The target is an ABM domain-containing protein from Cyanophyceae.

Target sequence: MWHVNITCDGAAWKRYTAEFKTMAEEYQSELIGSKKMPDGTSIMSYKIEDVSDAEEFQEKCANFPGFTSDLESL

Starting nanobody (VHH), numbered sequentially like the target: EVQLVESGGGTVQPGGSLRLSCEVSGTGITIFNMGWDRQAPGKQRELVATIDDDGDPNYADSVKGRFAISRDKDKNTVYLEMNNLKPEDTAVYYCDVEWLPPGALLLEESWGQGTQVTVSS

In silico complex, binder last:
């Protein structure tokens, strides 16, 4: 079981939401957490069971300008 | 679909307190973030406070220490206790909810109709 934690600001999210959705649909991913900060920052957590898919998902998330991402096992 | 029912607004004197409530309902939805925005006449809407599914609150600097957000996960209800109210807190306050439709990968955001808070001397 793996979690990909994604951080972006509102401008990056607004610009890349559609591309992110299209990318995320290629994986068996599940949104399991979200935090929205008053400063505009969003943090989202996706669950992915396969480690290779989780690593690929994390790398693709990090390729969007204004996004950062972390991978953690549970 | 979600429905939001807000209550608790009103008029108070400076230094007074109010408690806002927002009950959220909908079939088959998962609620991730709840919070409150406000908008005063002629100003931009601002996010005042948020609370996530783990119960972690976050506040705008302008209200930190005076406002307290909380939620009841069993009732899908979010509360904002506003203390030591100041004239600059006068605004329409909107319940702000981020929720996930069944099977969705992206959150939806919904706002309530708003409740007026007036702080006048």
């Amino acid at each position: 079981m793996w979690h990909v934690n994604i951080t972006c600001d509102g401008a990056a999210w607004k610009r890349y939401t559609a591309e992110f959705k299209t990318m995320a649909e290629e994986y068996q991913s599940e949104l399991i957490g979200s935090k929205k900060m008053p400063d505009g920052t969003s943090i989202m957590s996706y669950k992915i069971e396969d480690v290779s898919d989780a690593e690929e998902f994390q790398e693709k998330c990090a390729n969007f300008p204004g996004f950062t991402s972390d991978l953690e096992s549970l | 679909e979600v429905q939001l029912v807000e209550s608790g607004g009103g008029t108070v004197q400076p230094g007074g307190s109010l408690r806002l409530s927002c009950e959220v309902s909908g079939t088959g939805i998962t609620i991730f973030n709840m919070g409150w925005d406000r908008q005063a006449p002629g100003k931009q809407r601002e996010l005042v406070a948020t609370i996530d599914d783990d119960g972690d609150p976050n506040y705008a600097d302008s209200v930190k220490g005076r406002f307290a957000i909380s939620r009841d996960k069993d009732k899908n209800t979010v509360y904002l206790e506003m203390n030591n109210l100041k004239p600059e807190d006068t605004a329409v306050y909107y319940c702000d909810v981020e929720w996930l439709p069944p099977g969705a990968l992206l959150l939806e955001e919904s706002w309530g109709q708003g409740t007026q808070v007036t702080v006048s001397s």

All structures and binding effects described here are predicted by computation, and none has been measured.

## Step 1: F32R and D56E

Q: The starting design is the first template. Its F32, in CDR1, lies along the target strand from L31 to S34, and D56, in CDR2, forms a salt bridge with target K35. What do F32R and D56E do?

A: The variant is a poorer predicted binder, with no reliable placement on the target. Arginine may be a poor substitute for a flat, nonpolar ring against this strand, though the longer acid at 56 could also contribute.

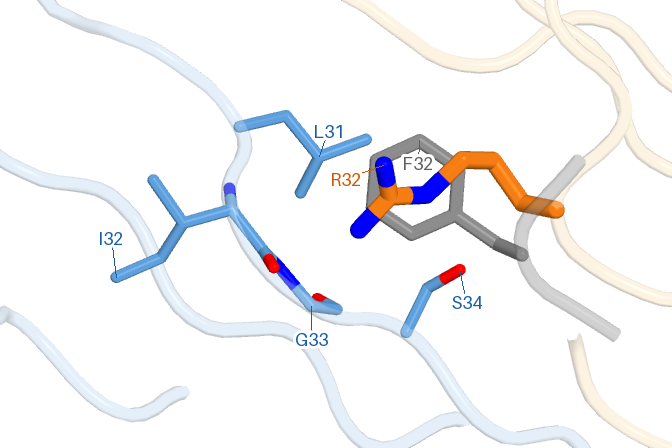
F32R beside target L31 to S34, with the old side chain gray, the new one orange and target residues blue. The close-ups each come from a single predicted structure, whose polar contacts are dashed; some don't hold up in repeat predictions, and the text doesn't count them.

## Step 2: F32K and L106N

Q: Binder L106, in CDR3, rests against the target's helical residues W13, F20 and K21. What happens when L106N accompanies F32K at the strand?

A: A poorer predicted binder results, and its position is uncertain. Both mutations replace a hydrophobic side chain with a polar one, which probably makes burial against the target less rewarding.

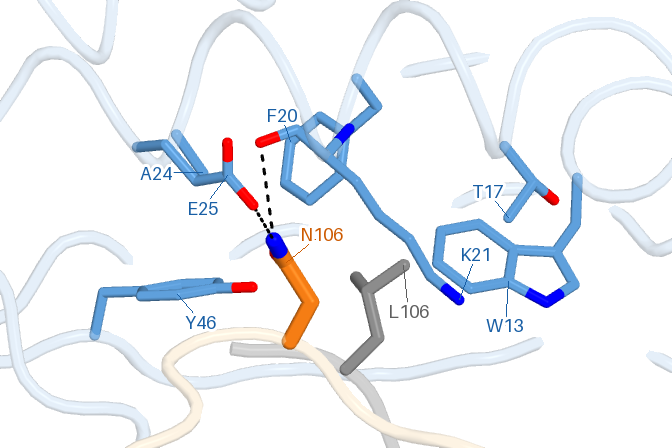
L106N among target W13, F20, K21 and their neighbors.

## Step 3: N58S and L100Y

Q: N58, in CDR2, touches target M37 and P38, while L100, in CDR3, meets target L31. How do N58S and L100Y fare?

A: This is a far poorer predicted binder, without a dependable docking arrangement. Serine may be too short to reach its partners, and tyrosine may fit badly where one leucine met another. The effects cannot be separated.

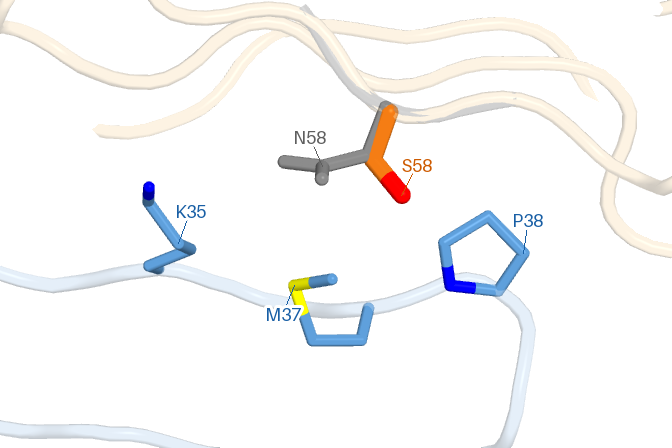
N58S near target K35, M37 and P38, with the variant laid onto the template's pose.

## Step 4: F32W and N33G

Q: Next to F32 and its strand contacts, binder N33 hydrogen-bonds to target S34, including its backbone. What follows from F32W with N33G?

A: The pair makes a poorer predicted binder, and no clear binding mode emerges. Tryptophan stays aromatic but needs more room, while glycine removes the amide side chain and may loosen CDR1.

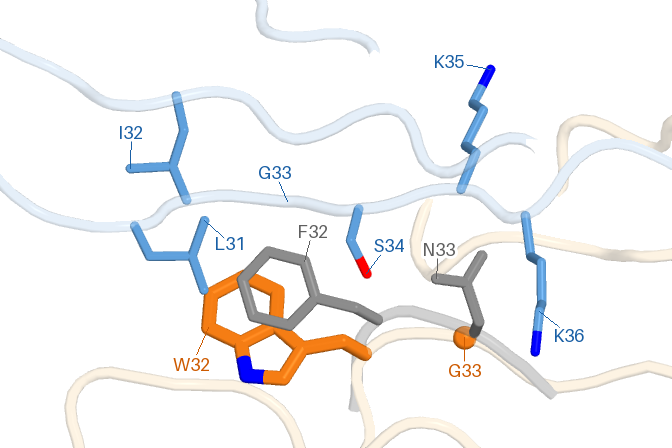
F32W and N33G along target L31 to K36.

## Step 5: N58Y and L107P

Q: Binder N58 contacts target M37 and P38, and L107, in CDR3, contacts target L31. What is the effect of N58Y and L107P?

A: The design is a better predicted binder and becomes the template, carrying both mutations forward. Y58 leans on target P38, and P107 reaches target L31 and S34. Binder E98 gains a hydrogen bond to S34, while N33 keeps only its bond to that residue's backbone. The salt bridges from binder D56 to target K35 and from E98 to target K36 disappear.

Aromatic rings often stack well on proline, as Y58 may do here, and P107 may stiffen CDR3 in a useful shape. Either could outweigh the lost charge pairs.

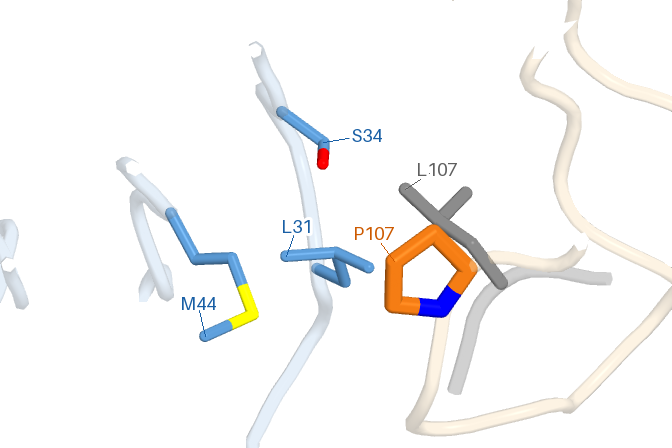
L107P near target L31, S34 and M44.

## Step 6: E98M and L106Y

Q: In the new template, E98 hydrogen-bonds to target S34, and L106 sits against target W13, F20 and K21. Where do E98M and L106Y lead?

A: They give a poorer predicted binder. M98 only grazes S34, and Y106 keeps W13 and K21 but trades F20 for T17. Binder N33 gains contact with target K35 and a hydrogen bond to the K36 backbone, and framework L47 reaches target M37. These additions apparently do not repay the lost serine bond or the altered fit at the helix.

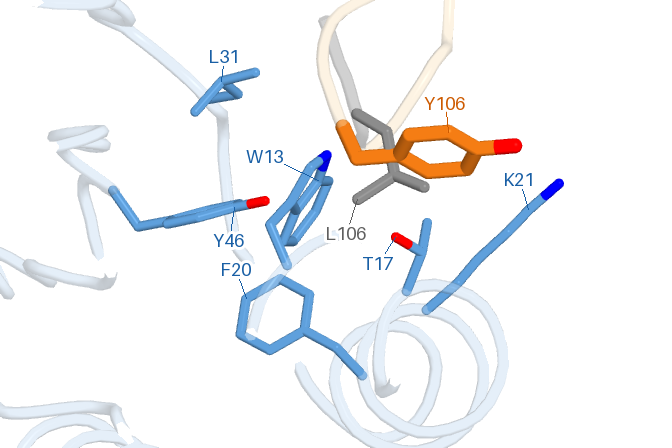
L106Y with target W13, T17, F20, K21 and nearby residues.

## Step 7: F32Q and L106W

Q: Binder F32 covers target L31 to S34, and L106 meets target W13, F20 and K21. What comes of F32Q with L106W?

A: The outcome is a poorer predicted binder. Q32 touches G33 and hydrogen-bonds to the S34 backbone, but leaves L31 and I32. W106 keeps the leucine's partners and adds target T17 and M44. Binder P107 shifts from target L31 to W13, and binder D96 forms a salt bridge with target K36.

Uncovering the hydrophobic part of the strand may cost more than the new contacts return.

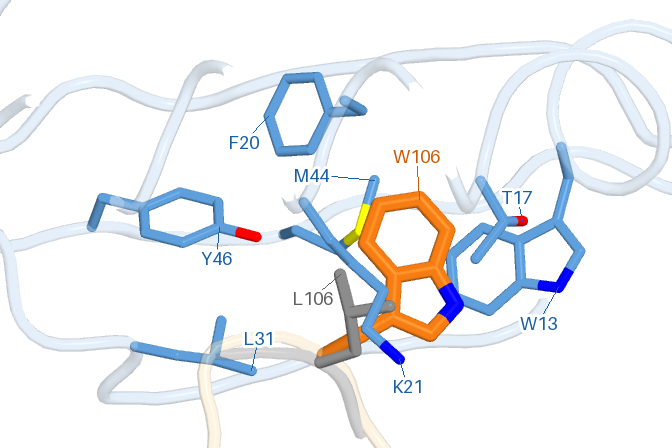
L106W surrounded by target residues including W13, T17, F20, K21 and M44.

## Step 8: L100W and P107F

Q: Binder L100 and P107 both touch target L31, and P107 also meets target S34. How does the design respond to L100W and P107F?

A: It becomes a far poorer predicted binder that cannot be placed with confidence. Two large rings may crowd the space around L31, and the loop also loses proline's constraint on its backbone.

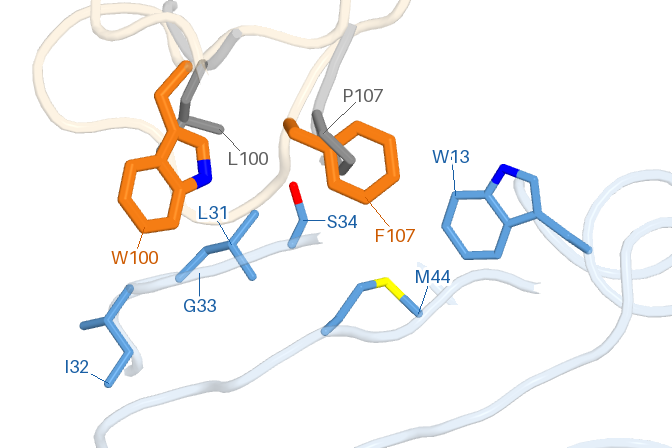
P107F and L100W near target W13, L31 to S34 and M44.

## Step 9: A104S and P107L

Q: A104, in CDR3, has no lasting target contact, while P107 lies against target L31 and S34. What do A104S and P107L bring?

A: The variant is a far poorer predicted binder, with an unresolved position on the target. Leucine was the starting residue at 107, so its return may undo a benefit of proline. Serine could also disturb the loop from a position outside the interface.

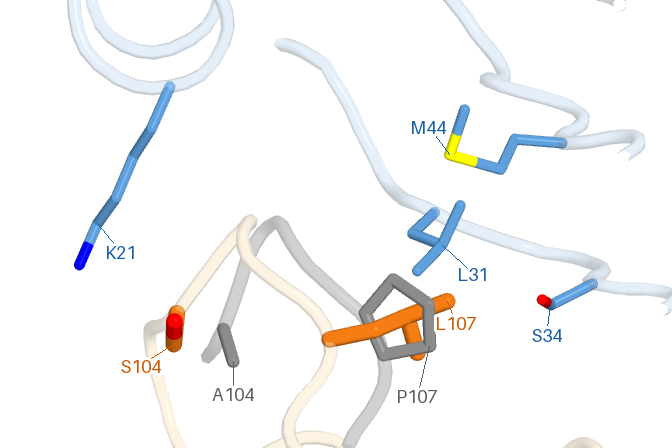
P107L and A104S with target K21, L31, S34 and M44.

## Step 10: F32G and Y58F

Q: Binder F32 spans target L31 to S34, and Y58 rests on target P38. What happens with F32G and Y58F?

A: A far poorer predicted binder emerges, lacking a trustworthy pose. Y58F removes only a hydroxyl, whereas F32G removes a whole side chain from the strand. That makes glycine the likelier cause, though neither mutation is tested alone.

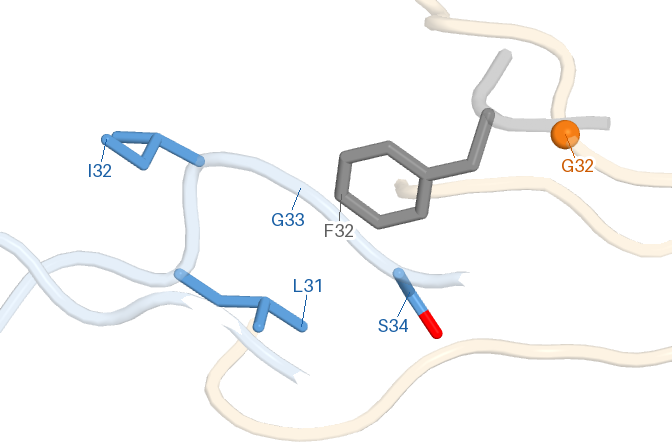
F32G beside target L31, I32, G33 and S34.

## Step 11: L100I and P107I

Q: L100 and P107 share target L31, with P107 also touching target S34. How do L100I and P107I compare with the template?

A: Together they make a far poorer predicted binder, and its docking is uncertain. Both positions remain hydrophobic, so that property alone seems insufficient. Isoleucine branches close to the backbone and cannot reproduce proline's ring, which may change the shape of CDR3.

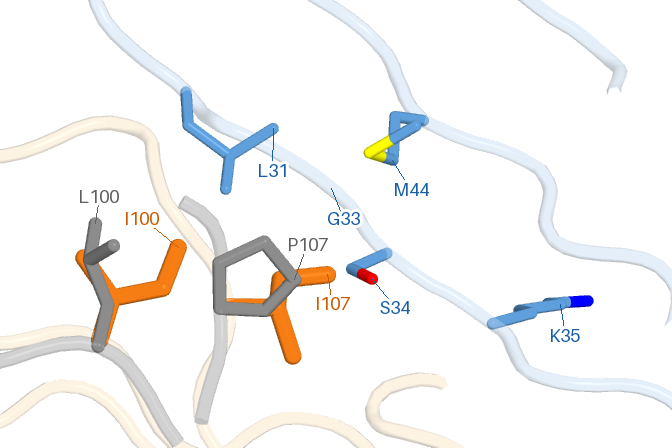
P107I and L100I near target L31, S34 and M44, with the variant laid onto the template's pose.

## Step 12: N33F and E98R

Q: Binder N33 hydrogen-bonds to the backbone of target S34, and E98 also bonds to that serine. What is the result of N33F and E98R?

A: The result is a far poorer predicted binder with no settled binding mode. Phenylalanine's side chain cannot form the hydrogen bond, and arginine brings positive charge toward target K35 and K36. Either could disrupt this polar region.

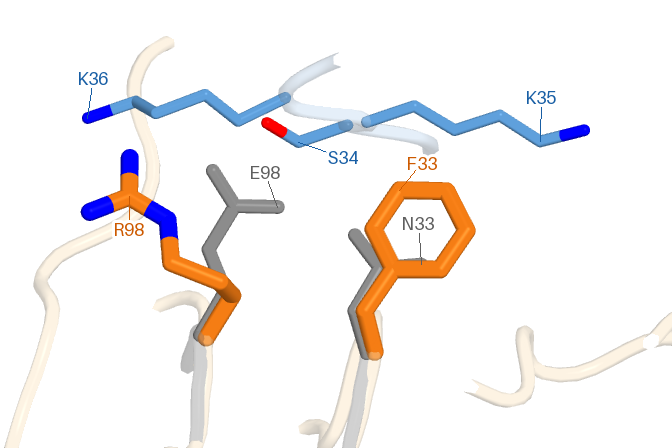
E98R and N33F near target S34, K35 and K36, with the variant laid onto the template's pose.

## Step 13: D52V and P57A

Q: In CDR2, D52 lies against target K35 and forms a salt bridge with it, while P57 makes no steady target contact. What do D52V and P57A do?

A: They yield a better predicted binder, and both stay in the new template. V52 still touches K35, without the salt bridge, and A57 remains out of contact. Binder N33 now meets K35 too, and binder D53 settles against target S34 and hydrogen-bonds to its backbone.

Valine may suit the nonpolar stem of lysine, while removing proline may let CDR2 adjust to the strand. Neither can be credited alone.

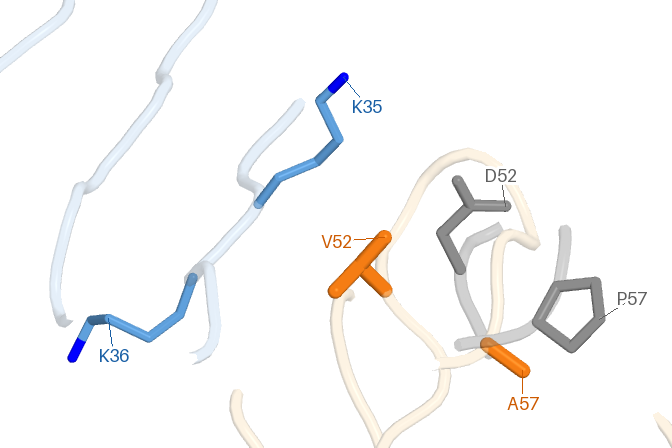
D52V and P57A with target K35 and K36.

## Step 14: W99Y and E108D

Q: Neither W99 nor E108, both in CDR3, consistently touches the target. How do W99Y and E108D affect the design?

A: The variant is about as good a predicted binder as the template, which is kept. The new residues also make no steady contact, and each preserves the chemical class of the old one, probably explaining the tolerance.

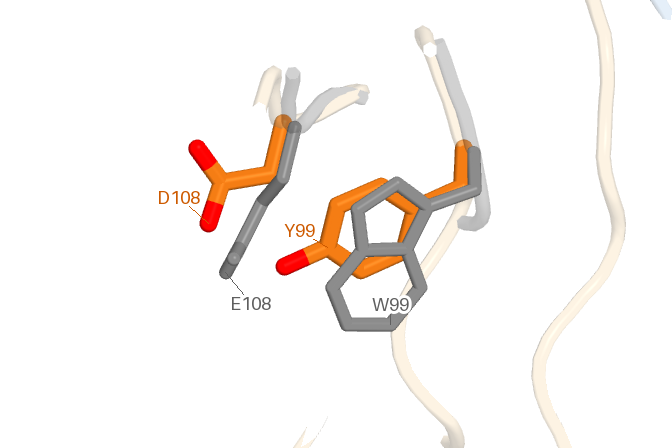
W99Y and E108D, with no target residue close enough to draw.

## Step 15: Y58N and W99Y

Q: In this template, Y58 touches target M37 and P38, and W99 stays off the interface. What follows from Y58N with W99Y?

A: This is a far poorer predicted binder. N58 still touches M37 and P38, and Y99 has no steady contact. Binder D56 regains its salt bridge with target K35, and P107 gains target S34 and M44. However, binder N33 leaves K35, and D53 loses its hold on S34.

Since W99Y is tolerated in step 14, Y58N is the likely cause. The tyrosine ring may help seat CDR2 against the strand.

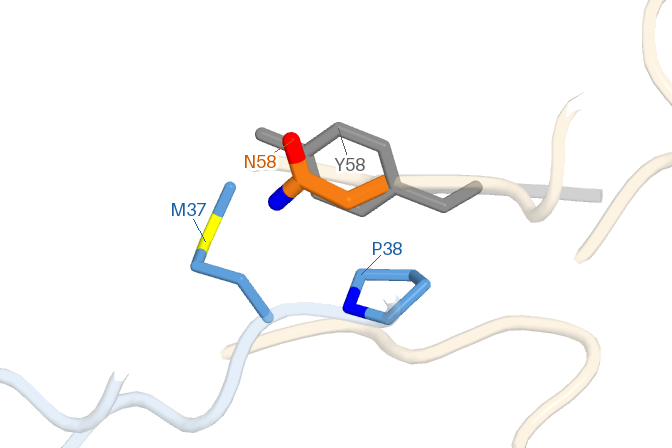
Y58N beside target M37 and P38.

## Step 16: F32N and N33D

Q: Binder F32 lies along target L31 to S34, while N33 bonds to the S34 backbone and touches target K35. How do F32N and N33D fare?

A: They produce a far poorer predicted binder, with no reliable placement. Asparagine offers little nonpolar cover for the strand. Aspartate might attract K35, but it lacks the hydrogen-bond donor that N33 may use.

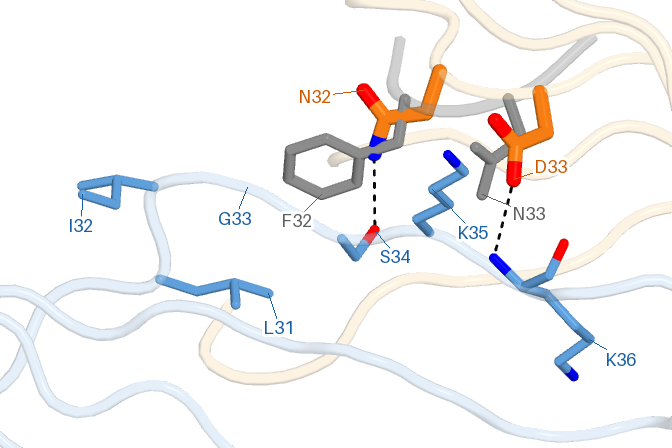
F32N and N33D along target L31 to K36.

## The resulting design

The best design is the template from step 13, carrying D52V, P57A, N58Y and L107P. It is a far better predicted binder than the start, with a moderately confident interface.

Final sequence: EVQLVESGGGTVQPGGSLRLSCEVSGTGITIFNMGWDRQAPGKQRELVATIVDDGDAYYADSVKGRFAISRDKDKNTVYLEMNNLKPEDTAVYYCDVEWLPPGALLPEESWGQGTQVTVSS

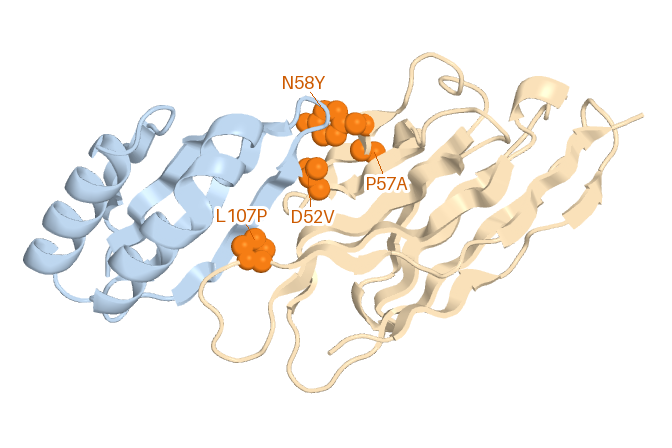
The final complex, with the target pale blue, the binder pale orange and side chains that differ from the start as orange spheres.

## What the predictions favor

The predictions favor close nonpolar cover of the target strand, with binder F32 along L31 to S34 and binder L100 and P107 against L31. Every variant replacing F32, L100 or P107 is a poorer predicted binder, although each includes a second mutation. At the helix, they favor leucine at 106 against target W13, F20 and K21. Binder L105, never varied, touches target A24 and E25 and forms a backbone hydrogen bond with target Y46.

Around target S34, the favored design supplies hydrogen bonds from N33, D53 and E98. It meets target K35 with nonpolar V52 and a salt bridge from D54, and covers target M37 and P38 with aromatic Y58.

The predictions argue against polar, tiny or oversized replacements at 32, polar or bulky residues at 106, reshaping CDR3 at 100 and 107, and small polar residues at 58. Salt bridges are not worth preserving at the expense of fit, since both improving steps give up charge pairs with the target's lysines.